# Minibinder design review: a DUF3145 domain-containing protein

The target was a DUF3145 domain-containing protein from Kocuria.

Target sequence: MTTTVLTPDHVLQAAEEALDRARRSYARKLLRLVAAELTRRHPDAVRLDVLGHDGDQEFFVDALRDAAGDYVWGDPGRVVVVRETADDELGGTVTVAARDVRELVGRALDAYAGPLERLLRHDEQSDTYWLDLTAP

Starting minibinder sequence: PTKEEILDEFVFLFRYLRQRSKSPPRIKEMVAWFKEFHRMYMRGASAEELLRVLERFKERFYYNQ

Co-folded model of the target and the binder:
């Protein structure tokens, strides 16, 4: 009987790749929630600027821009993302959790821990990152 | 001023100057100054240190235009 023996290194590598995929998936879901809420509140916004250093986890959620590249005024980092859920006992809705955009972007970038270009677009001329709100 | 007040002033000035600049190298330099300031802020730099950086930023990009 011939069996394929998986080495400890191969098993570990497969586990690390699965964790990586899960972390990336989680980060993308958080960024999609951010994009949906920002677009709902600012229908003309297409881009959220995020300033920071690649390889560093300290990022600043900056400003929204429209399709022309002009700033949409406001403090998008303080926008609260609210999730509503039905109250089956009373037939109404209840606000279950609220977190702001700054917190959610930070969580996404912390959870991913990989190259920023896999989650965010990069403007090389200004060395800034940004979230495409139309295709997060 | 508090650290938070210094950050708010830097953010306001940074956005104001960046919006009015037509020079990509100048914009990139302003972004680098803000990134370093924000890094210092997050790592617990004193209000005095932060204010000194803000004043140097003003000297570089605001007062000498």
């Amino acid at each position: 009987m011939t069996t394929t023996v998986l080495t400890p290194d191969h098993v570990l590598q497969a586990a690390e790749e699965a964790l990586d995929r899960a972390r990336r998936s989680y980060a993308r879901k958080l960024l999609r929630l951010v994009a949906a809420e920002l677009t709902r509140r600012h229908p003309d916004a297409v881009r959220l600027d995020v300033l920071g250093h690649d390889g560093d986890q300290e990022f600043f959620v900056d400003a929204l821009r429209d399709a022309a590249g002009d700033y949409v005024w406001g403090d998008p980092g303080r926008v609260v993302v609210v999730r509503e859920t039905a109250d089956d006992e009373l037939g109404g809705t209840v606000t279950v959790a609220a977190r702001d955009v700054r917190e959610l972007v930070g969580r996404a970038l912390d959870a991913y821990a990989g190259p920023l270009e896999r989650l965010l677009r990069h403007d090389e001329q200004s060395d800034t990152y940004w979230l495409d709100l139309t295709a997060p | 001023p508090t650290k938070e007040e210094i950050l708010d002033e830097f953010v306001f000035l940074f956005r104001y100057l960046r919006q009015r600049s037509k020079s990509p190298p100048r914009i990139k330099e302003m972004v680098a100054w803000f990134k370093e300031f924000h890094r210092m802020y997050m790592r617990g730099a004193s209000a005095e240190e932060l204010l000194r950086v803000l004043e140097r930023f003003k000297e570089r990009f605001y007062y000498n235009q």

All structures and binding effects here were predicted rather than measured, and experiments might show otherwise.

## Contacts with target Phe60 and Tyr71

The His38Phe candidate was predicted to bind better and became the parent sequence. On binder helix 2, histidine had rested against target Phe59 and Phe60. Phenylalanine kept both and reached target Glu58, although binder Arg43 lost its packing and salt bridge there. A nonpolar ring probably suited this aromatic patch better.

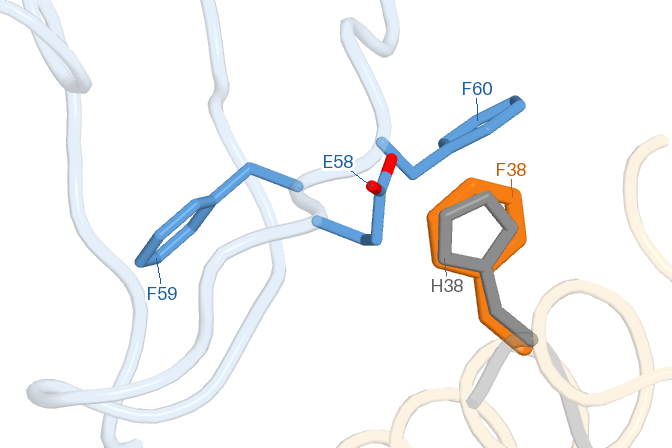
His38Phe, with the old side chain gray, the new one orange, and target Glu58, Phe59 and Phe60 blue. Dashes in these pictures mark polar contacts in a single prediction; the discussion ignores those that don't recur across predictions.

Against the parent sequence, Gln19Asn on helix 1 won on predicted binding and was carried forward. The shorter amide stayed against target Tyr71 but gave up a hydrogen bond to target Asp70. The benefit may have been indirect: binder Arg15 traded packing on target Tyr71 for Phe60 and a salt bridge to Asp75, while binder Arg18 escaped the like charge of target Arg65.

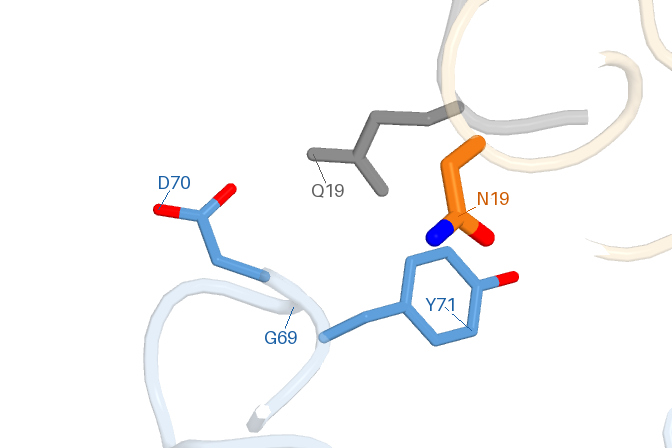
Gln19Asn beside target Gly69, Asp70 and Tyr71.

## The surface around target Leu51

Phe14Tyr with Arg15Met was worth noting because it severely impaired predicted binding, and the pair was dropped. On helix 1, Phe14 had touched target Leu51, and Arg15 had formed salt bridges with target Asp62 and Asp75. The candidate could not be placed reliably. Burying a hydroxyl or removing the charge might have hurt, but the effects were not separated.

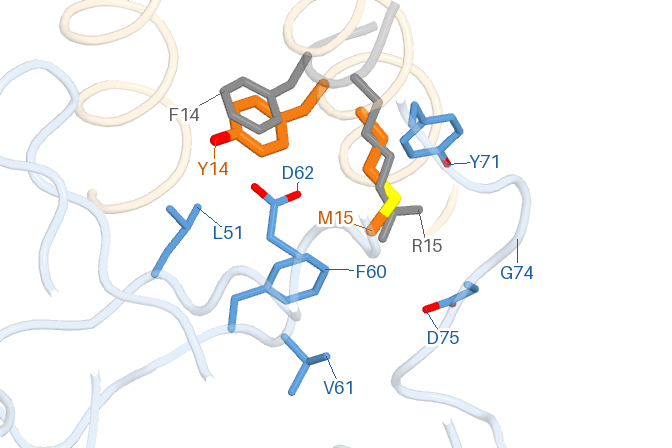
Phe14Tyr and Arg15Met with target Leu51, Phe60, Asp62 and Asp75.

The modelled grip of Phe34Met was far looser than before. The helix 2 phenylalanine had lain against target Leu51 and Phe60, whereas methionine gave no dependable binding geometry. A flexible chain apparently could not replace the flat ring.

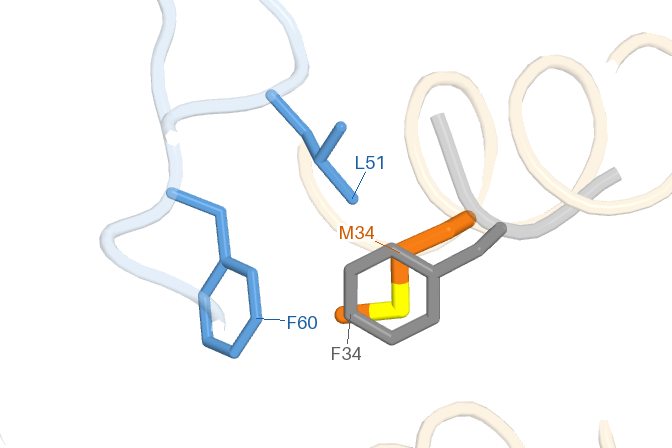
Phe34Met beside target Leu51 and Phe60.

For Val31Leu, also on helix 2, the computed effect on binding was strongly unfavorable. Valine had touched target Thr128; leucine met target Leu51 instead. Binder Arg15, Pro24 and Lys28 lost their packing against target Phe60, Gln125 and Ser126, respectively, suggesting that the extra bulk disturbed the wider fit.

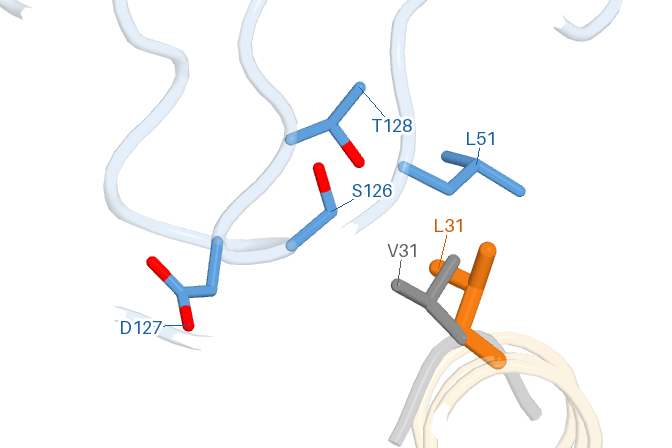
Val31Leu with target Leu51, Ser126, Asp127 and Thr128.

## The edge at target Glu58

With Phe38Tyr installed, the binder was predicted to be about equivalent, and the parent sequence stayed unchanged. Either ring covered target Glu58, Phe59 and Phe60, so the hydroxyl seemed tolerated without adding anything.

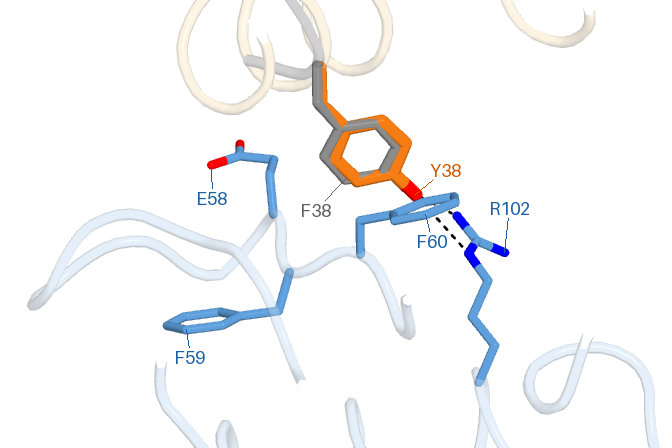
Phe38Tyr with target Glu58, Phe59, Phe60 and Arg102.

The candidate combining Phe38Tyr and Arg43Tyr was predicted to bind far worse and was discarded. Binder Tyr38 hydrogen-bonded to target Arg102 but kept only Phe60 among its packing partners. Binder Tyr43 touched and hydrogen-bonded to target Glu58, replacing arginine's salt bridges to Asp56 and Glu58. Since Phe38Tyr alone was neutral, the damage probably came from Arg43Tyr or from the combination.

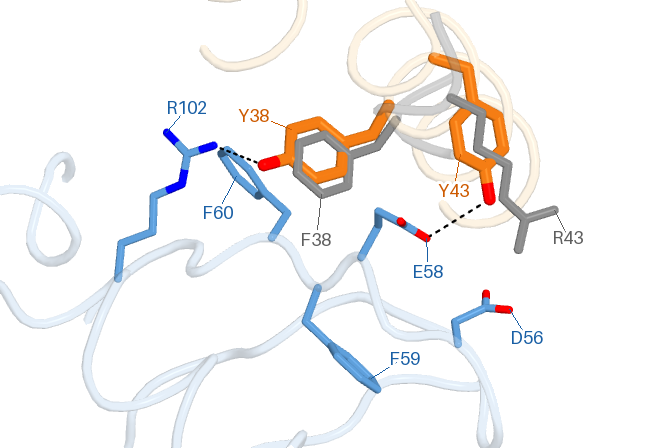
Phe38Tyr and Arg43Tyr with target Asp56, Glu58, Phe59, Phe60 and Arg102.

## Helix 1 near target Phe60 and Arg78

Asp8Glu with Val11Ala beat the parent sequence on predicted binding, and both mutations were kept. Binder Asp8 had lacked a steady partner, and glutamate only grazed target Arg78. Alanine, like valine, touched target Phe60. Binder Phe12 and Arg15 gained packing against target Trp73, and Arg15 added a hydrogen bond to the backbone of target Val61. The smaller alanine may have let the helix settle closer, though neither mutation was tested alone.

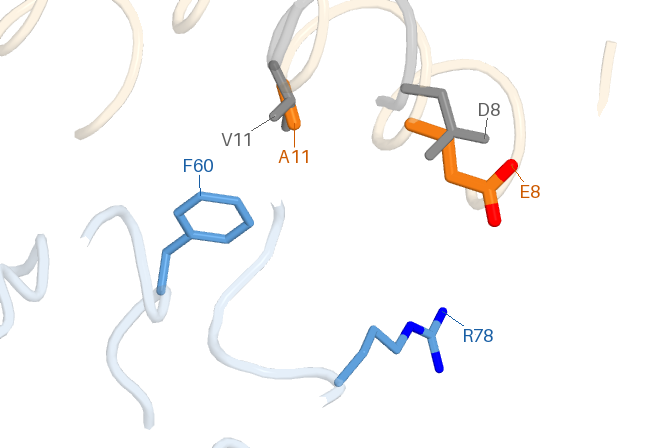
Asp8Glu and Val11Ala with target Phe60 and Arg78.

## Helix 2 along target Leu51 and Ser126

Phe34Leu was notable for sharply weakening modelled binding. Leucine retained the ring's contacts with target Leu51 and Phe60, and binder Val31 also reached Leu51. The contacts did not explain the loss, although an aliphatic group may have fitted less closely than a ring.

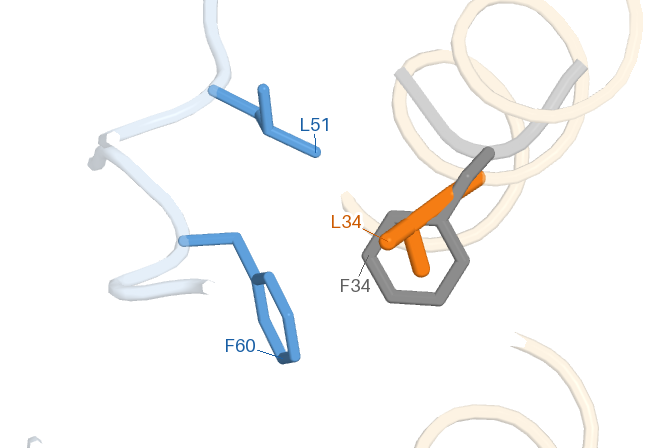
Phe34Leu beside target Leu51 and Phe60.

The Lys28His candidate's predicted hold was much looser than that of the parent sequence. Lysine had packed against target Ser126, while histidine only brushed Gln125, Ser126 and Asp127. Binder Tyr16 also left target Trp73, and a new salt bridge from binder Lys22 to target Asp70 did not compensate. Lysine's reach and flexibility probably mattered at this loop.

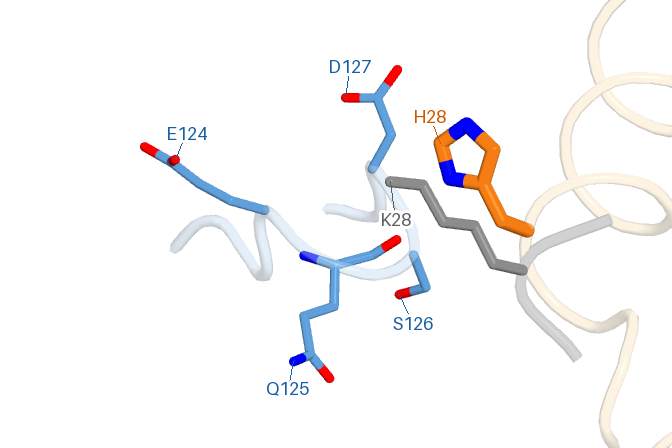
Lys28His with target Glu124, Gln125, Ser126 and Asp127.

Phe34Val had a strongly unfavorable effect on computed binding. Valine still touched target Leu51 and Phe60, but binder Tyr16 lost target Trp73. As with leucine, reaching the same partners seemed insufficient without the ring's broad surface.

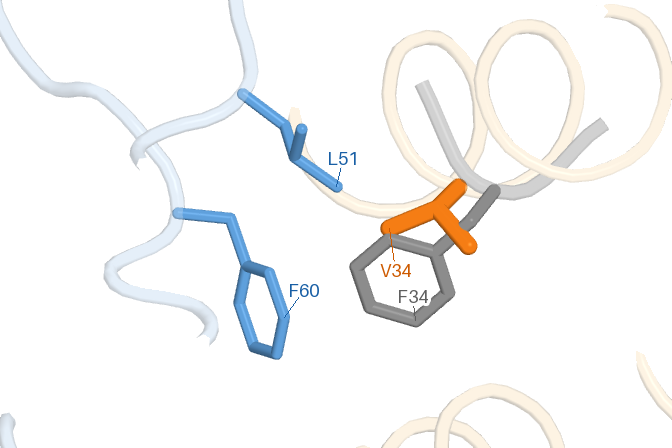
Phe34Val beside target Leu51 and Phe60.

## The target's aromatic residues Trp73, Phe59 and Phe60

With Phe12Gly installed, the binder was expected to be inferior. Glycine had no side chain to replace the ring against target Trp73, and binder Arg15 and Tyr16 lost that tryptophan too. Phe12 probably supported the whole cluster, and glycine may also have destabilized helix 1.

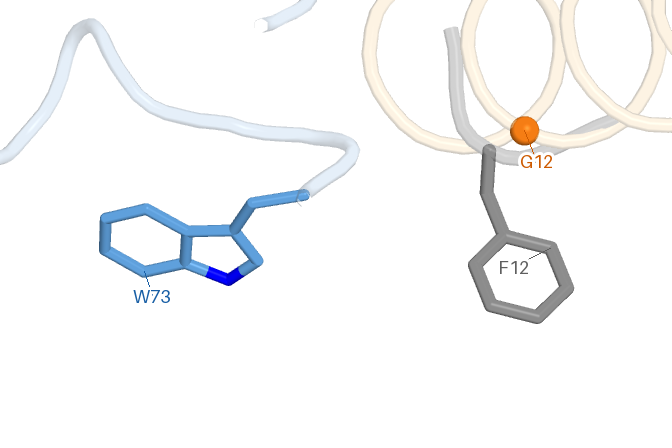
Phe12Gly beside target Trp73.

The Phe38Met candidate bound far worse in the predictions and was dropped. Phenylalanine had spanned target Glu58, Phe59 and Phe60, but no trustworthy arrangement emerged with methionine. Hydrophobicity alone appeared insufficient here.

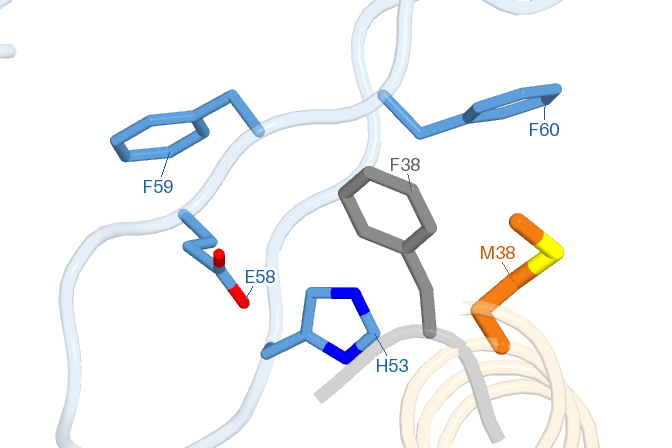
Phe38Met with target His53, Glu58, Phe59 and Phe60.

Against the parent sequence, Phe38Asn lost heavily on predicted binding. Of the ring's partners, asparagine kept only target Phe60. The binder shifted, and its Ala11, Phe12 and Phe14 came away from target Phe60, Trp73 and Leu51, respectively. Binder Arg18 also approached the like charge of target Arg47. The ring on helix 2 thus seemed to help position helix 1.

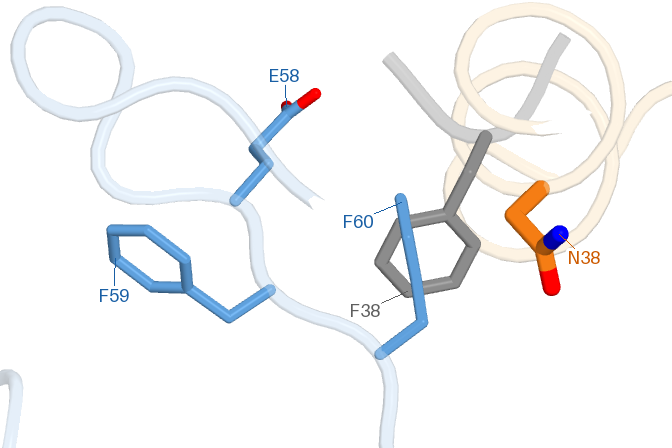
Phe38Asn with target Glu58, Phe59 and Phe60.

## The face from target Arg78 to Leu51

Glu8Arg merited a look because it impaired predicted binding. The glancing contact with target Arg78 disappeared. Binder Phe12 and Arg15 lost their packing against target Trp73, although binder Arg18 regained a hydrogen bond to target Tyr71. Repulsion from target Arg78 may have nudged this end of helix 1 away.

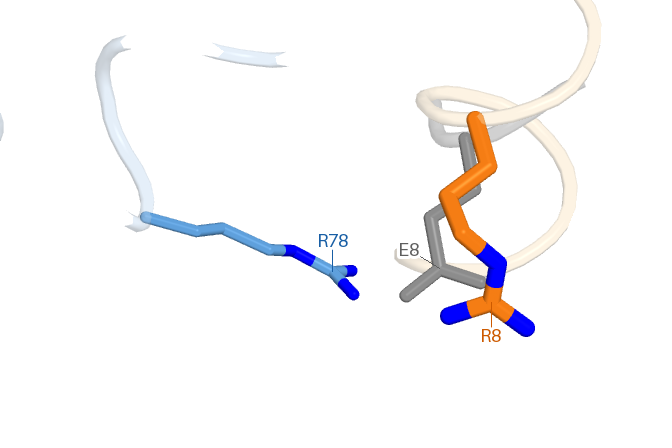
Glu8Arg beside target Arg78.

The modelled grip of Phe34Tyr was far weaker than before. Where phenylalanine had sat against target Leu51 and Phe60, tyrosine could not be positioned with confidence. Aromaticity was apparently not enough, perhaps because this nonpolar site could not accommodate a hydroxyl.

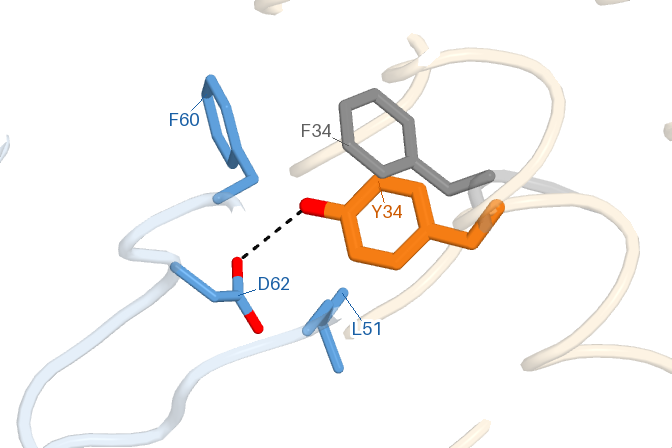
Phe34Tyr with target Leu51, Phe60 and Asp62.

## The target's acidic residues Asp56, Asp62 and Asp75

For Arg15Lys with Arg39His, the computed effect on binding was strongly unfavorable. Lysine kept target Phe60 and a hydrogen bond to the Asp62 backbone, but lost the Val61 backbone bond, the Trp73 packing and the salt bridges to Asp62 and Asp75. On helix 2, His39 stayed against target His53 but replaced the salt bridge to Asp56 with a hydrogen bond. Weaker charge pairing at either site could have contributed.

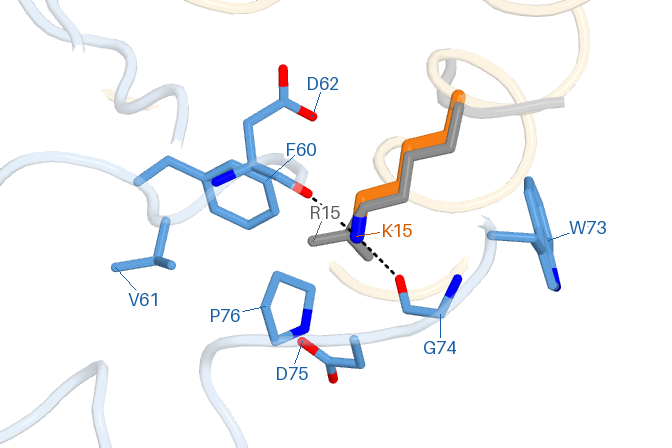
Arg15Lys with target Phe60, Val61, Asp62, Trp73 and Asp75.

With Arg15Lys alone, the binder was predicted to be inferior, and the parent sequence was retained. Lysine reached target Trp73 this time but still lacked the salt bridges and the bond to target Val61, and binder Tyr16 lost Trp73. Arginine's branched guanidinium group probably linked partners that a single amine could not. The steeper loss with the pair suggested that Arg39His had added its own cost.

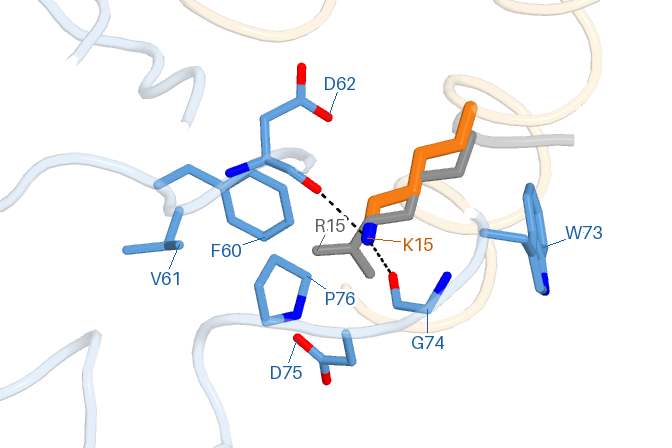
Arg15Lys beside target Phe60, Val61, Asp62, Trp73 and Asp75.

## The whole interface

The best design carried Asp8Glu, Val11Ala, Gln19Asn and His38Phe. It was predicted to bind far better than the start, with a confidently modelled interface.

Final sequence: PTKEEILEEFAFLFRYLRNRSKSPPRIKEMVAWFKEFFRMYMRGASAEELLRVLERFKERFYYNQ

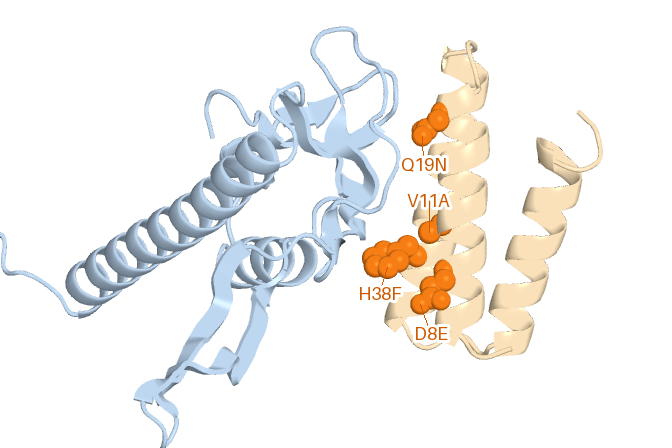
The final complex, with the target pale blue, the binder pale orange, and side chains that differ from the start as orange spheres.

On binder helix 2, the predictions favored phenylalanine at 34 against target Leu51 and Phe60, and phenylalanine or tyrosine at 38 across target Glu58, Phe59 and Phe60. They preferred compact valine at 31 and long lysine at 28. Arginines at 39 and 43 appeared to suit the nearby acidic loop, though each was changed only in a pair.

On helix 1, they favored arginine at 15 for target Asp62 and Asp75, phenylalanine at 12 for target Trp73, asparagine at 19, and glutamate at 8 together with small alanine at 11. Binder Phe14, Arg18 and Lys35 also made interface contacts, but their contributions were never isolated.

The predictions argued against nonaromatic residues at binder positions 34 and 38, a hydroxyl at 34, extra bulk at 31, histidine at 28, glycine at 12 and arginine at 8. At position 15, even lysine fell short, despite preserving the charge.